A minibinder against the protein-export protein SecB

The starting design is a 73-residue minibinder that lays a strand, a loop and a helix against a mostly helical face of SecB from Rhodospirillaceae.

Target sequence: MSEPTNAAGGGQEQPPLVINFQYARDVSFEAPHAPGIYMEMRSAPEISVNVDVQAHPIDEGRGLYEVRLKLGAEGKLGEKVAFIAELDYGAAVTVNASEDHRYPLLLVEAPRHMFPFARNILADMTRDGGFPPIVLQPIDFVALFRQRVQAAQQAKQAAGTPPAGGGNGGAA

Starting binder: GPSDRTARVTGEEEDGIPRFRLIRRDGDEPEELFFEIPTAFIDPNDPDLVERTIRYMLRLLFGEEYDVIYIRQ

In silico complex, binder last:
């Protein structure tokens, strides 16, 4: 017995999140070892992906916000970087929700809707760069946000720890 | 049990952005989470809003209701 798909208040209420329009804010692709890297390819590059979501008000009184879905992808062949792709993908959204619900909707729900389009742009970037197109698997934005918050805390601690105590570097 | 789902939240200032360090407890090992919430969406001096916002975020993230305790400094 599947639950009805009818949402309470359908048709008579504004959705809690409306994607008004979407746009690429910044698209960046680099193949730092071209053209030689293409001759060194024996298999597809190993892909690392970084995902970040940000939300910024446009007009709070009207419930208008910008959500930015930032995708970074790095392809490596062994230790050598084959390519770096970076996408800053934006959407102007309207939020029809209470104050305590706005930020979570913008960080989780908006990127779910934006991701398929951003994924396609990233795939096009890598294809145009002469590599097999990256087609990202669906991202669990809930899990990714939790992981990134934990990782950001740990990376921040590691980045702030001086290597070997820094005792050899006298003040100049 | 359900009463074991808690989040102890502290506010931190870093680069002028409200940050909230959470120790989430849901059974076994506690989990540290770190949320940056811009001032446009939260007032660190309004503990009810902080607790409600984080409670909802945890419900959205983990599907469960948490007892959220904001420890102001």
């Amino acid at each position: 017995m599947s639950e009805p798909t009818n949402a309470a208040g359908g048709g008579q209420e504004q959705p809690p999140l409306v994607i008004n329009f979407q746009y690429a804010r910044d698209v960046s692709f680099e193949a730092p070892h071209a053209p030689g890297i293409y001759m060194e390819m024996r298999s597809a590059p190993e892909i690392s992906v970084n995902v970040d979501v940000q939300a910024h008000p446009i007009d709070e009184g009207r419930g208008l916000y910008e959500v930015r879905l930032k995708l970074g992808a790095e392809g490596k062949l062994g230790e050598k970087v084959a390519f770096i792709a970076e996408l800053d993908y934006g959407a102007a959204v309207t939020v029809n929700a209470s104050e305590d619900h706005r930020y979570p909707l913008l960080l989780v729900e908006a990127p779910r809707h934006m991701f398929p389009f951003a994924r396609n742009i990233l795939a096009d970037m890598t294809r145009d760069g002469g590599f097999p197109p990256i087609v990202l698997q669906p991202i669990d934005f809930v899990a990714l946000f939790r992981q990134r918050v934990q990782a950001a805390q740990q990376a921040k601690q590691a980045a702030g720890t001086p290597p070997a105590g820094g005792g050899n570097g006298g003040a100049a | 049990g359900p009463s074991d789902r808690t989040a102890r939240v502290t506010g931190e200032e870093e680069d002028g952005i409200p940050r909230f360090r959470l120790i989430r407890r849901d059974g076994d090992e506690p989990e540290e989470l770190f949320f940056e919430i811009p001032t446009a969406f939260i007032d660190p001096n309004d503990p009810d809003l902080v607790e409600r916002t984080i409670r909802y975020m945890l419900r959205l993230l983990f599907g469960e209701e948490y007892d959220v305790i904001y420890i102001r400094q």

The binder's third strand runs along the target helix bearing Val149 and Gln153. The following loop sets Phe41 among SecB's Ala55, Tyr65, Tyr103 and Leu106, and the binder's helix covers the target stretch from Glu99 to Val108, reaching across to Phe145. Every structure here is computed, and every statement about binding is inferred from those structures, with nothing measured. Each round mutates the binder of the best design so far, the incumbent, and is judged against it.

Round 1. E31M and L33V alter the third strand, where Glu31 grazes the target's Gln150 and Leu33 rests on Val149. Predicted binding is sharply reduced, and the model cannot place the binder reliably. A shorter valine may fall short of Val149, but the two mutations cannot be separated.

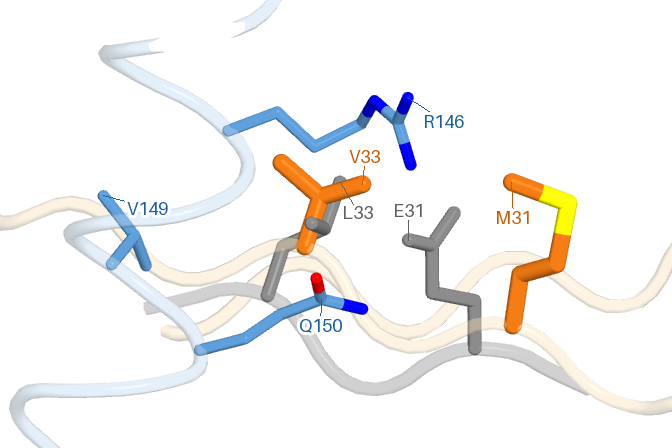
L33V and E31M laid onto the earlier pose near Arg146, Val149 and Gln150, with old side chains gray, new ones orange and target residues blue. These views use one predicted model apiece and draw its polar contacts as dashes; only those that persist from model to model count as bonds in the text.

Round 2. E14Y replaces a glutamate that pairs with SecB's Lys156, and P38I a loop proline lying against its Tyr103. By the model, this variant is far less likely to bind. No dependable pose emerges; the lost charge, a loosened loop or both could be responsible.

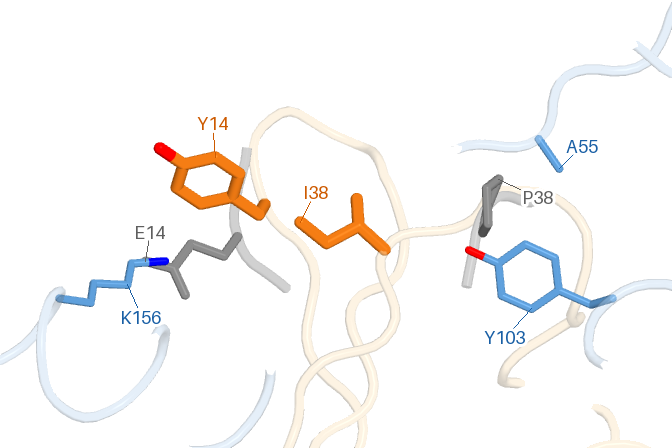
P38I and E14Y laid onto the earlier pose, with target Ala55, Tyr103 and Lys156.

Round 3. E36D and F62L change residues that only brush the target, Glu36 at Tyr103 and Phe62 at Arg146. Predicted binding falls steeply, and the binder's placement becomes uncertain. Such light contacts do little to explain so large a loss.

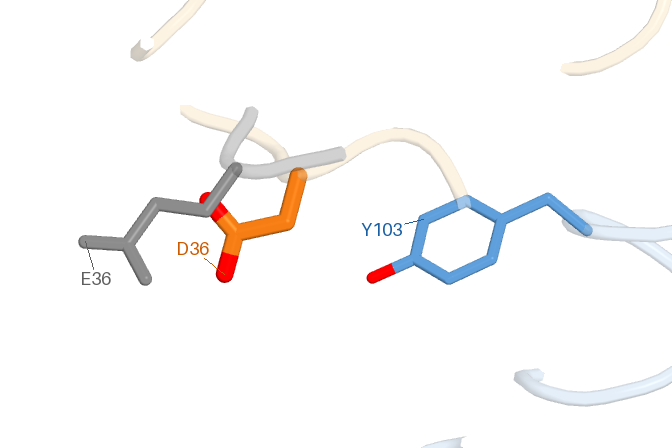
E36D laid onto the earlier pose beside target Tyr103.

Round 4. R52H changes a helix arginine that lies against the target's Asp100 and forms a salt bridge with it. The model finds binding much less likely and settles on no clear arrangement. Histidine, shorter and mostly neutral, probably cannot sustain that ion pair.

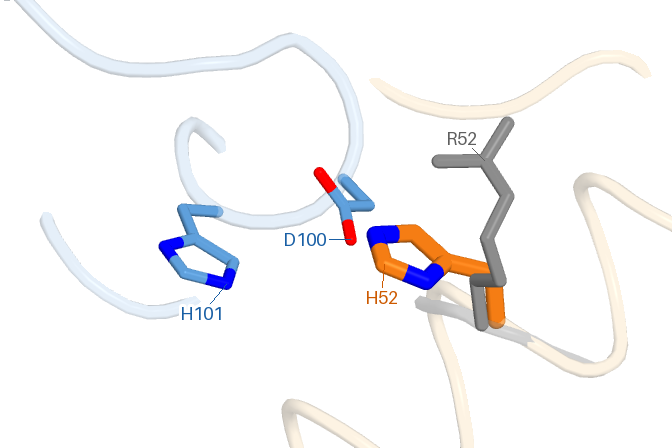
R52H laid onto the earlier pose, with target Asp100 and His101.

Round 5. F35I swaps the third-strand ring that sits on SecB's Val149 for a branched aliphatic side chain. The result is a large reduction in predicted binding, with no trustworthy pose. Isoleucine suits a strand and is hydrophobic, so the loss more plausibly reflects the ring's reach and shape.

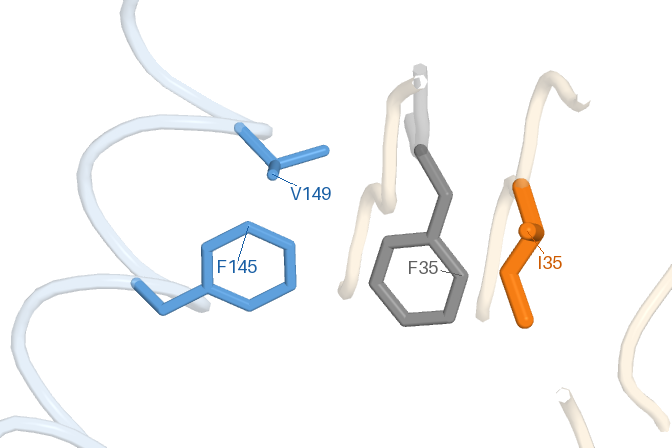
F35I laid onto the earlier pose, with target Phe145 and Val149.

Round 6. R59Q and F62I fall in the helix, where Arg59 skims the target's His101 and Phe62 its Arg146. Predicted binding is greatly reduced, and the complex is poorly defined. Loss of the Phe62 ring, shared with round 3, is a suspect, though neither round isolates it.

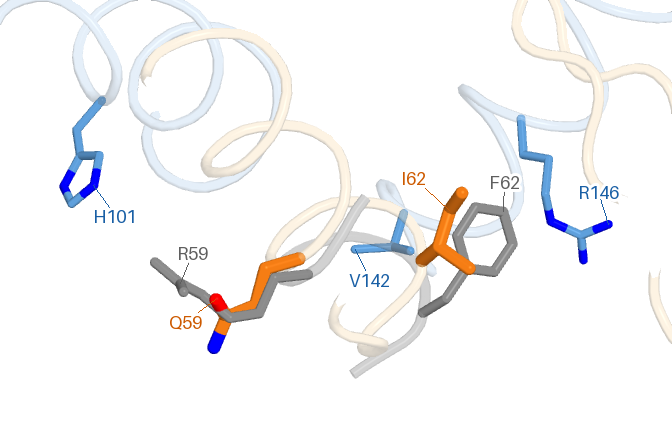
F62I and R59Q laid onto the earlier pose, with target His101, Val142 and Arg146.

Round 7. R21D reverses a charge on the second strand, where Arg21 has no persistent contact with SecB. Predicted binding is greatly improved, and this design becomes the incumbent. Asp21 forms a salt bridge with the target's Lys156, while the binder's Glu14 gives up its own, and Phe34 gains a main-chain hydrogen bond with the backbone of SecB's Val149. An acid in place of a base near the lysine likely helps seat the sheet against the target helix.

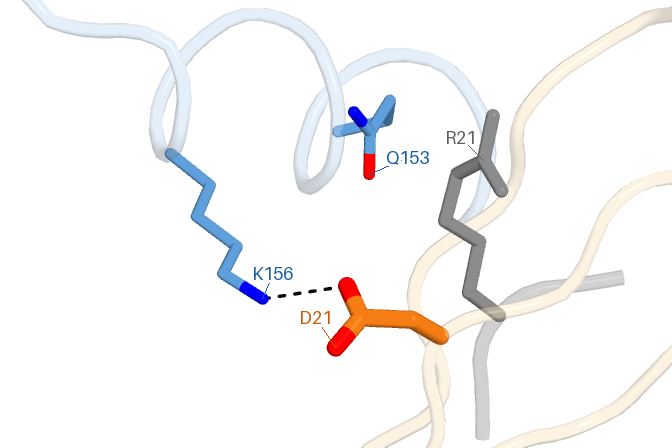
R21D with target Gln153 and Lys156.

Round 8. P30E and A40P alter loop residues: Pro30 has no lasting target contact, while Ala40 lies against SecB's Pro57 and Glu60. Predicted binding is reduced. Glu30 finds no partner, and Pro40 keeps only Pro57. The binder's Glu31 and Leu33 also leave Gln150, and the Phe34 backbone bond disappears, suggesting a loosened third strand that either mutation could have caused.

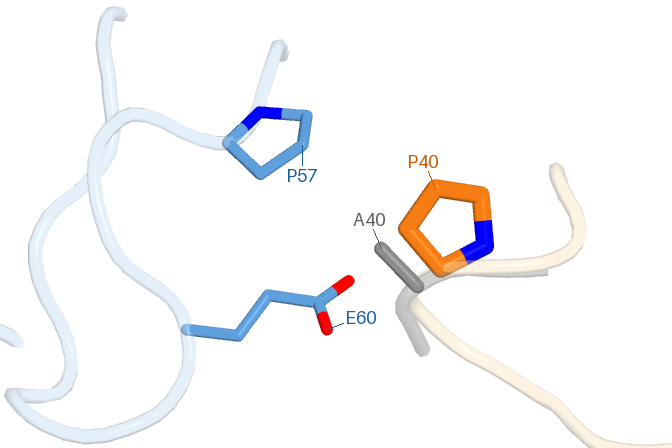
A40P with target Pro57 and Glu60.

Round 9. A40P now comes alone, replacing the same alanine beside SecB's Pro57 and Glu60. The variant is much less likely to bind, by the model. Pro40 holds no steady target contact. Proline's restricted backbone may distort the loop that presents Phe41, which would fit both rounds, though it is unclear why the loss is smaller alongside P30E.

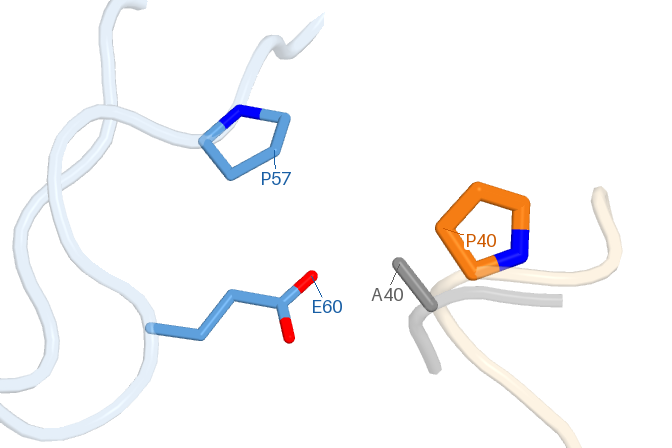
A40P alone, with target Pro57 and Glu60.

Round 10. R24M replaces a second-strand arginine that makes no regular contact with the target. Predicted binding is reduced. Met24 makes none either, so the interface contacts offer no explanation.

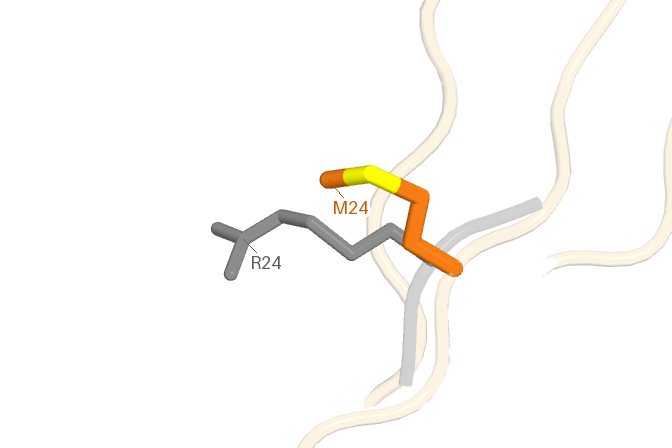
R24M, with no target residue close enough to draw.

Round 11. F41V shrinks the loop side chain nestled among SecB's Ala55, Tyr65, Arg102, Tyr103 and Leu106. Predicted binding drops heavily, and the model loses confidence in the placement. Valine presumably leaves much of this largely hydrophobic pocket empty.

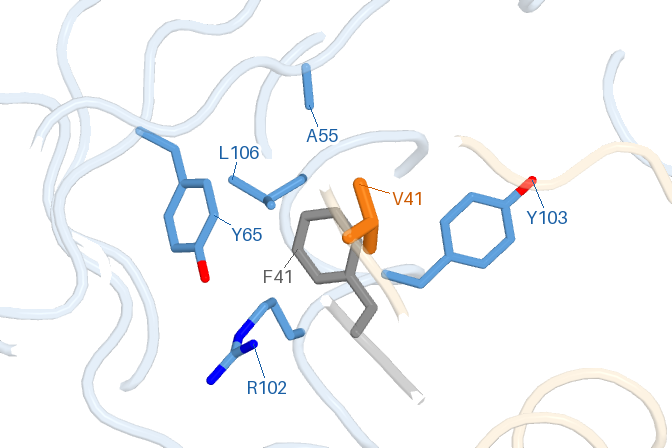
F41V with target Ala55, Tyr65, Arg102, Tyr103 and Leu106.

Round 12. R52Y puts an aromatic ring in place of the arginine paired with the target's Asp100. Binding becomes far less likely in the model, with no convincing pose. Tyrosine offers bulk and a hydrogen-bond donor, so together with histidine it points to the positive charge and long reach as what matters.

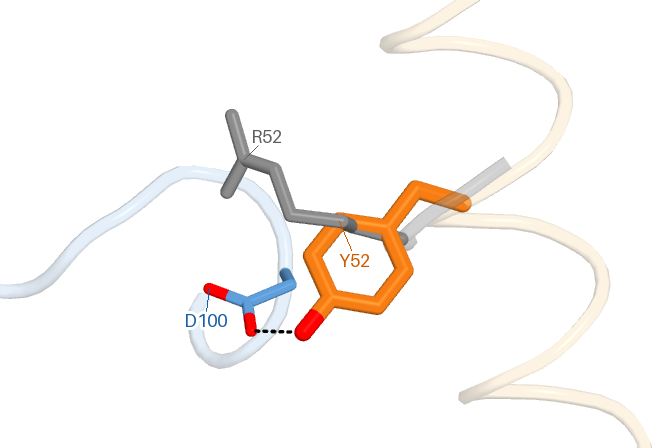
R52Y with target Asp100.

Round 13. F41E introduces an acid where the ring meets SecB's Tyr65, Tyr103 and their neighbours. Predicted binding is severely reduced, and the docking is unresolved. Burying a carboxylate would be costly despite the nearby Arg102, and glutamate, like valine, probably cannot fill the space.

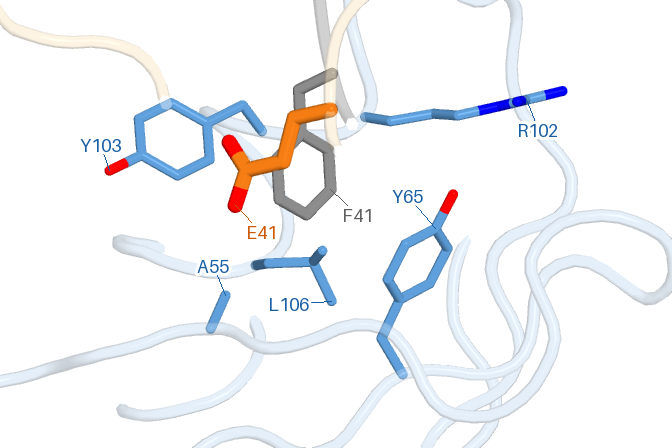
F41E laid onto the earlier pose, with target Ala55, Tyr65, Arg102, Tyr103 and Leu106.

Round 14. F62L changes only Phe62, which in the incumbent leans on the target's Arg146. The model rates binding far less likely and gives no reliable complex. The ring may stack against the arginine or support the binder's own fold. Its loss could also account for rounds 3 and 6, although those preceded R21D.

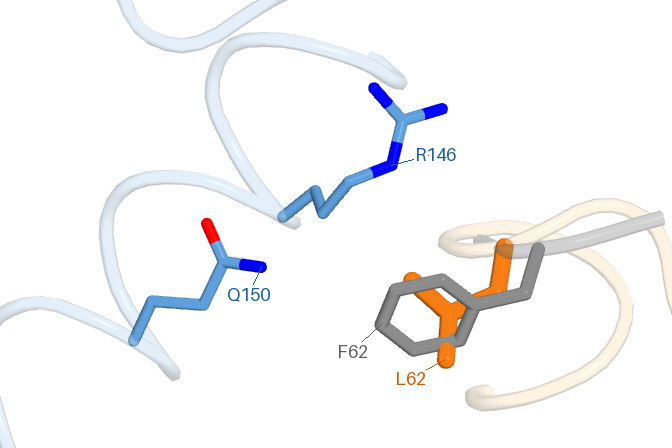
F62L laid onto the earlier pose, with target Arg146 and Gln150.

Round 15. E32A and F34L trim the third strand. Glu32 touches and hydrogen-bonds to SecB's Gln153, while Phe34 lies along Ala152, Gln153 and Lys156 and bonds to Val149 through the backbone. Predicted binding is improved, and both mutations enter the incumbent. Leu34 keeps all those contacts; Ala32 loses the hydrogen bond but touches Gln153 and the target's Pro163. The pose shifts, bringing the binder's Glu12 into a salt bridge with Lys156 and its Thr10 and Asp21 against Ala164. Smaller side chains may let the sheet settle better, but neither mutation can be credited alone.

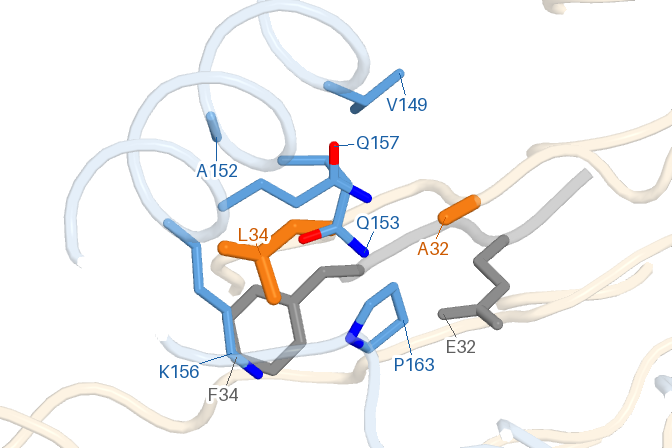
F34L and E32A with target Val149, Ala152, Gln153, Lys156, Gln157 and Pro163.

Round 16. D4G removes a side chain near the binder's amino terminus that has no stable contact with SecB. By the model the design is more likely to bind, and the mutation is kept. Gly4 gains no partner, and the binder's Ile23 loses touch with the target's Pro163, so the contacts leave this gain unexplained.

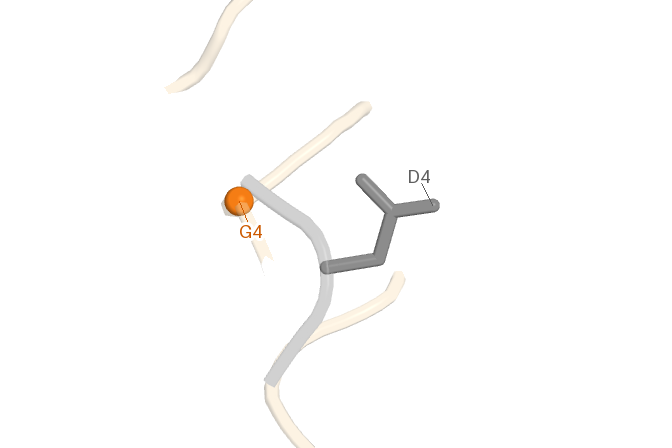
D4G with the old binder laid onto the new pose and no target residue close enough to draw.

The best design overall is that of round 16, carrying D4G, R21D, E32A and F34L. Its modelled interface is confident, and its predicted binding is greatly improved over the start.

Final binder: GPSGRTARVTGEEEDGIPRFDLIRRDGDEPEALLFEIPTAFIDPNDPDLVERTIRYMLRLLFGEEYDVIYIRQ

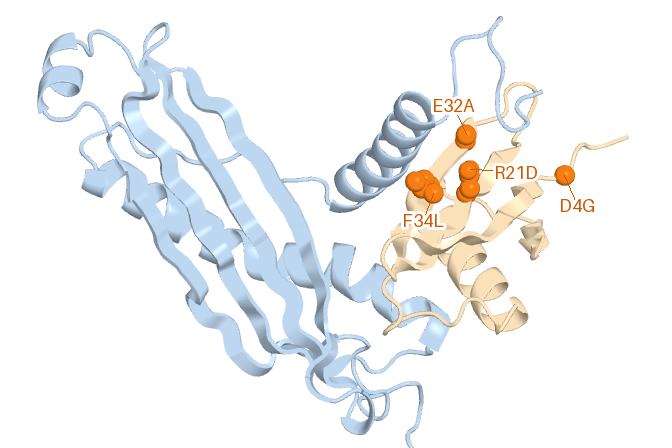
The whole final complex, with the target pale blue, the binder pale orange and side chains that differ from the start as orange spheres.

The predictions favor a binder with aromatic anchors and well-placed charges. Phenylalanine is preferred at binder position 41, in the pocket lined by SecB's Tyr65 and Tyr103, at 35, against Phe145 and Val149, and at 62, beside Arg146. Position 52 wants arginine opposite the target's Asp100. Position 21 wants an acid facing Lys156, and in the final design Asp21 also hydrogen-bonds to Gln153 while the binder's Glu12 joins it at the lysine. Along the third strand, alanine at 32 with leucine at 34 is favored as a pair, preserving the backbone bond to Val149. The binder's Tyr56, Met57, Leu60 and Leu61 together cover the target's Pro104, Val108 and Phe145, though they were never varied.

The model argues against replacing the rings at 35, 41 and 62 with aliphatic side chains, putting an acid at 41, neutralizing 52 or placing proline at 40. Positions away from the target are not automatically free either, since glycine at 4 improves predicted binding and methionine at 24 reduces it.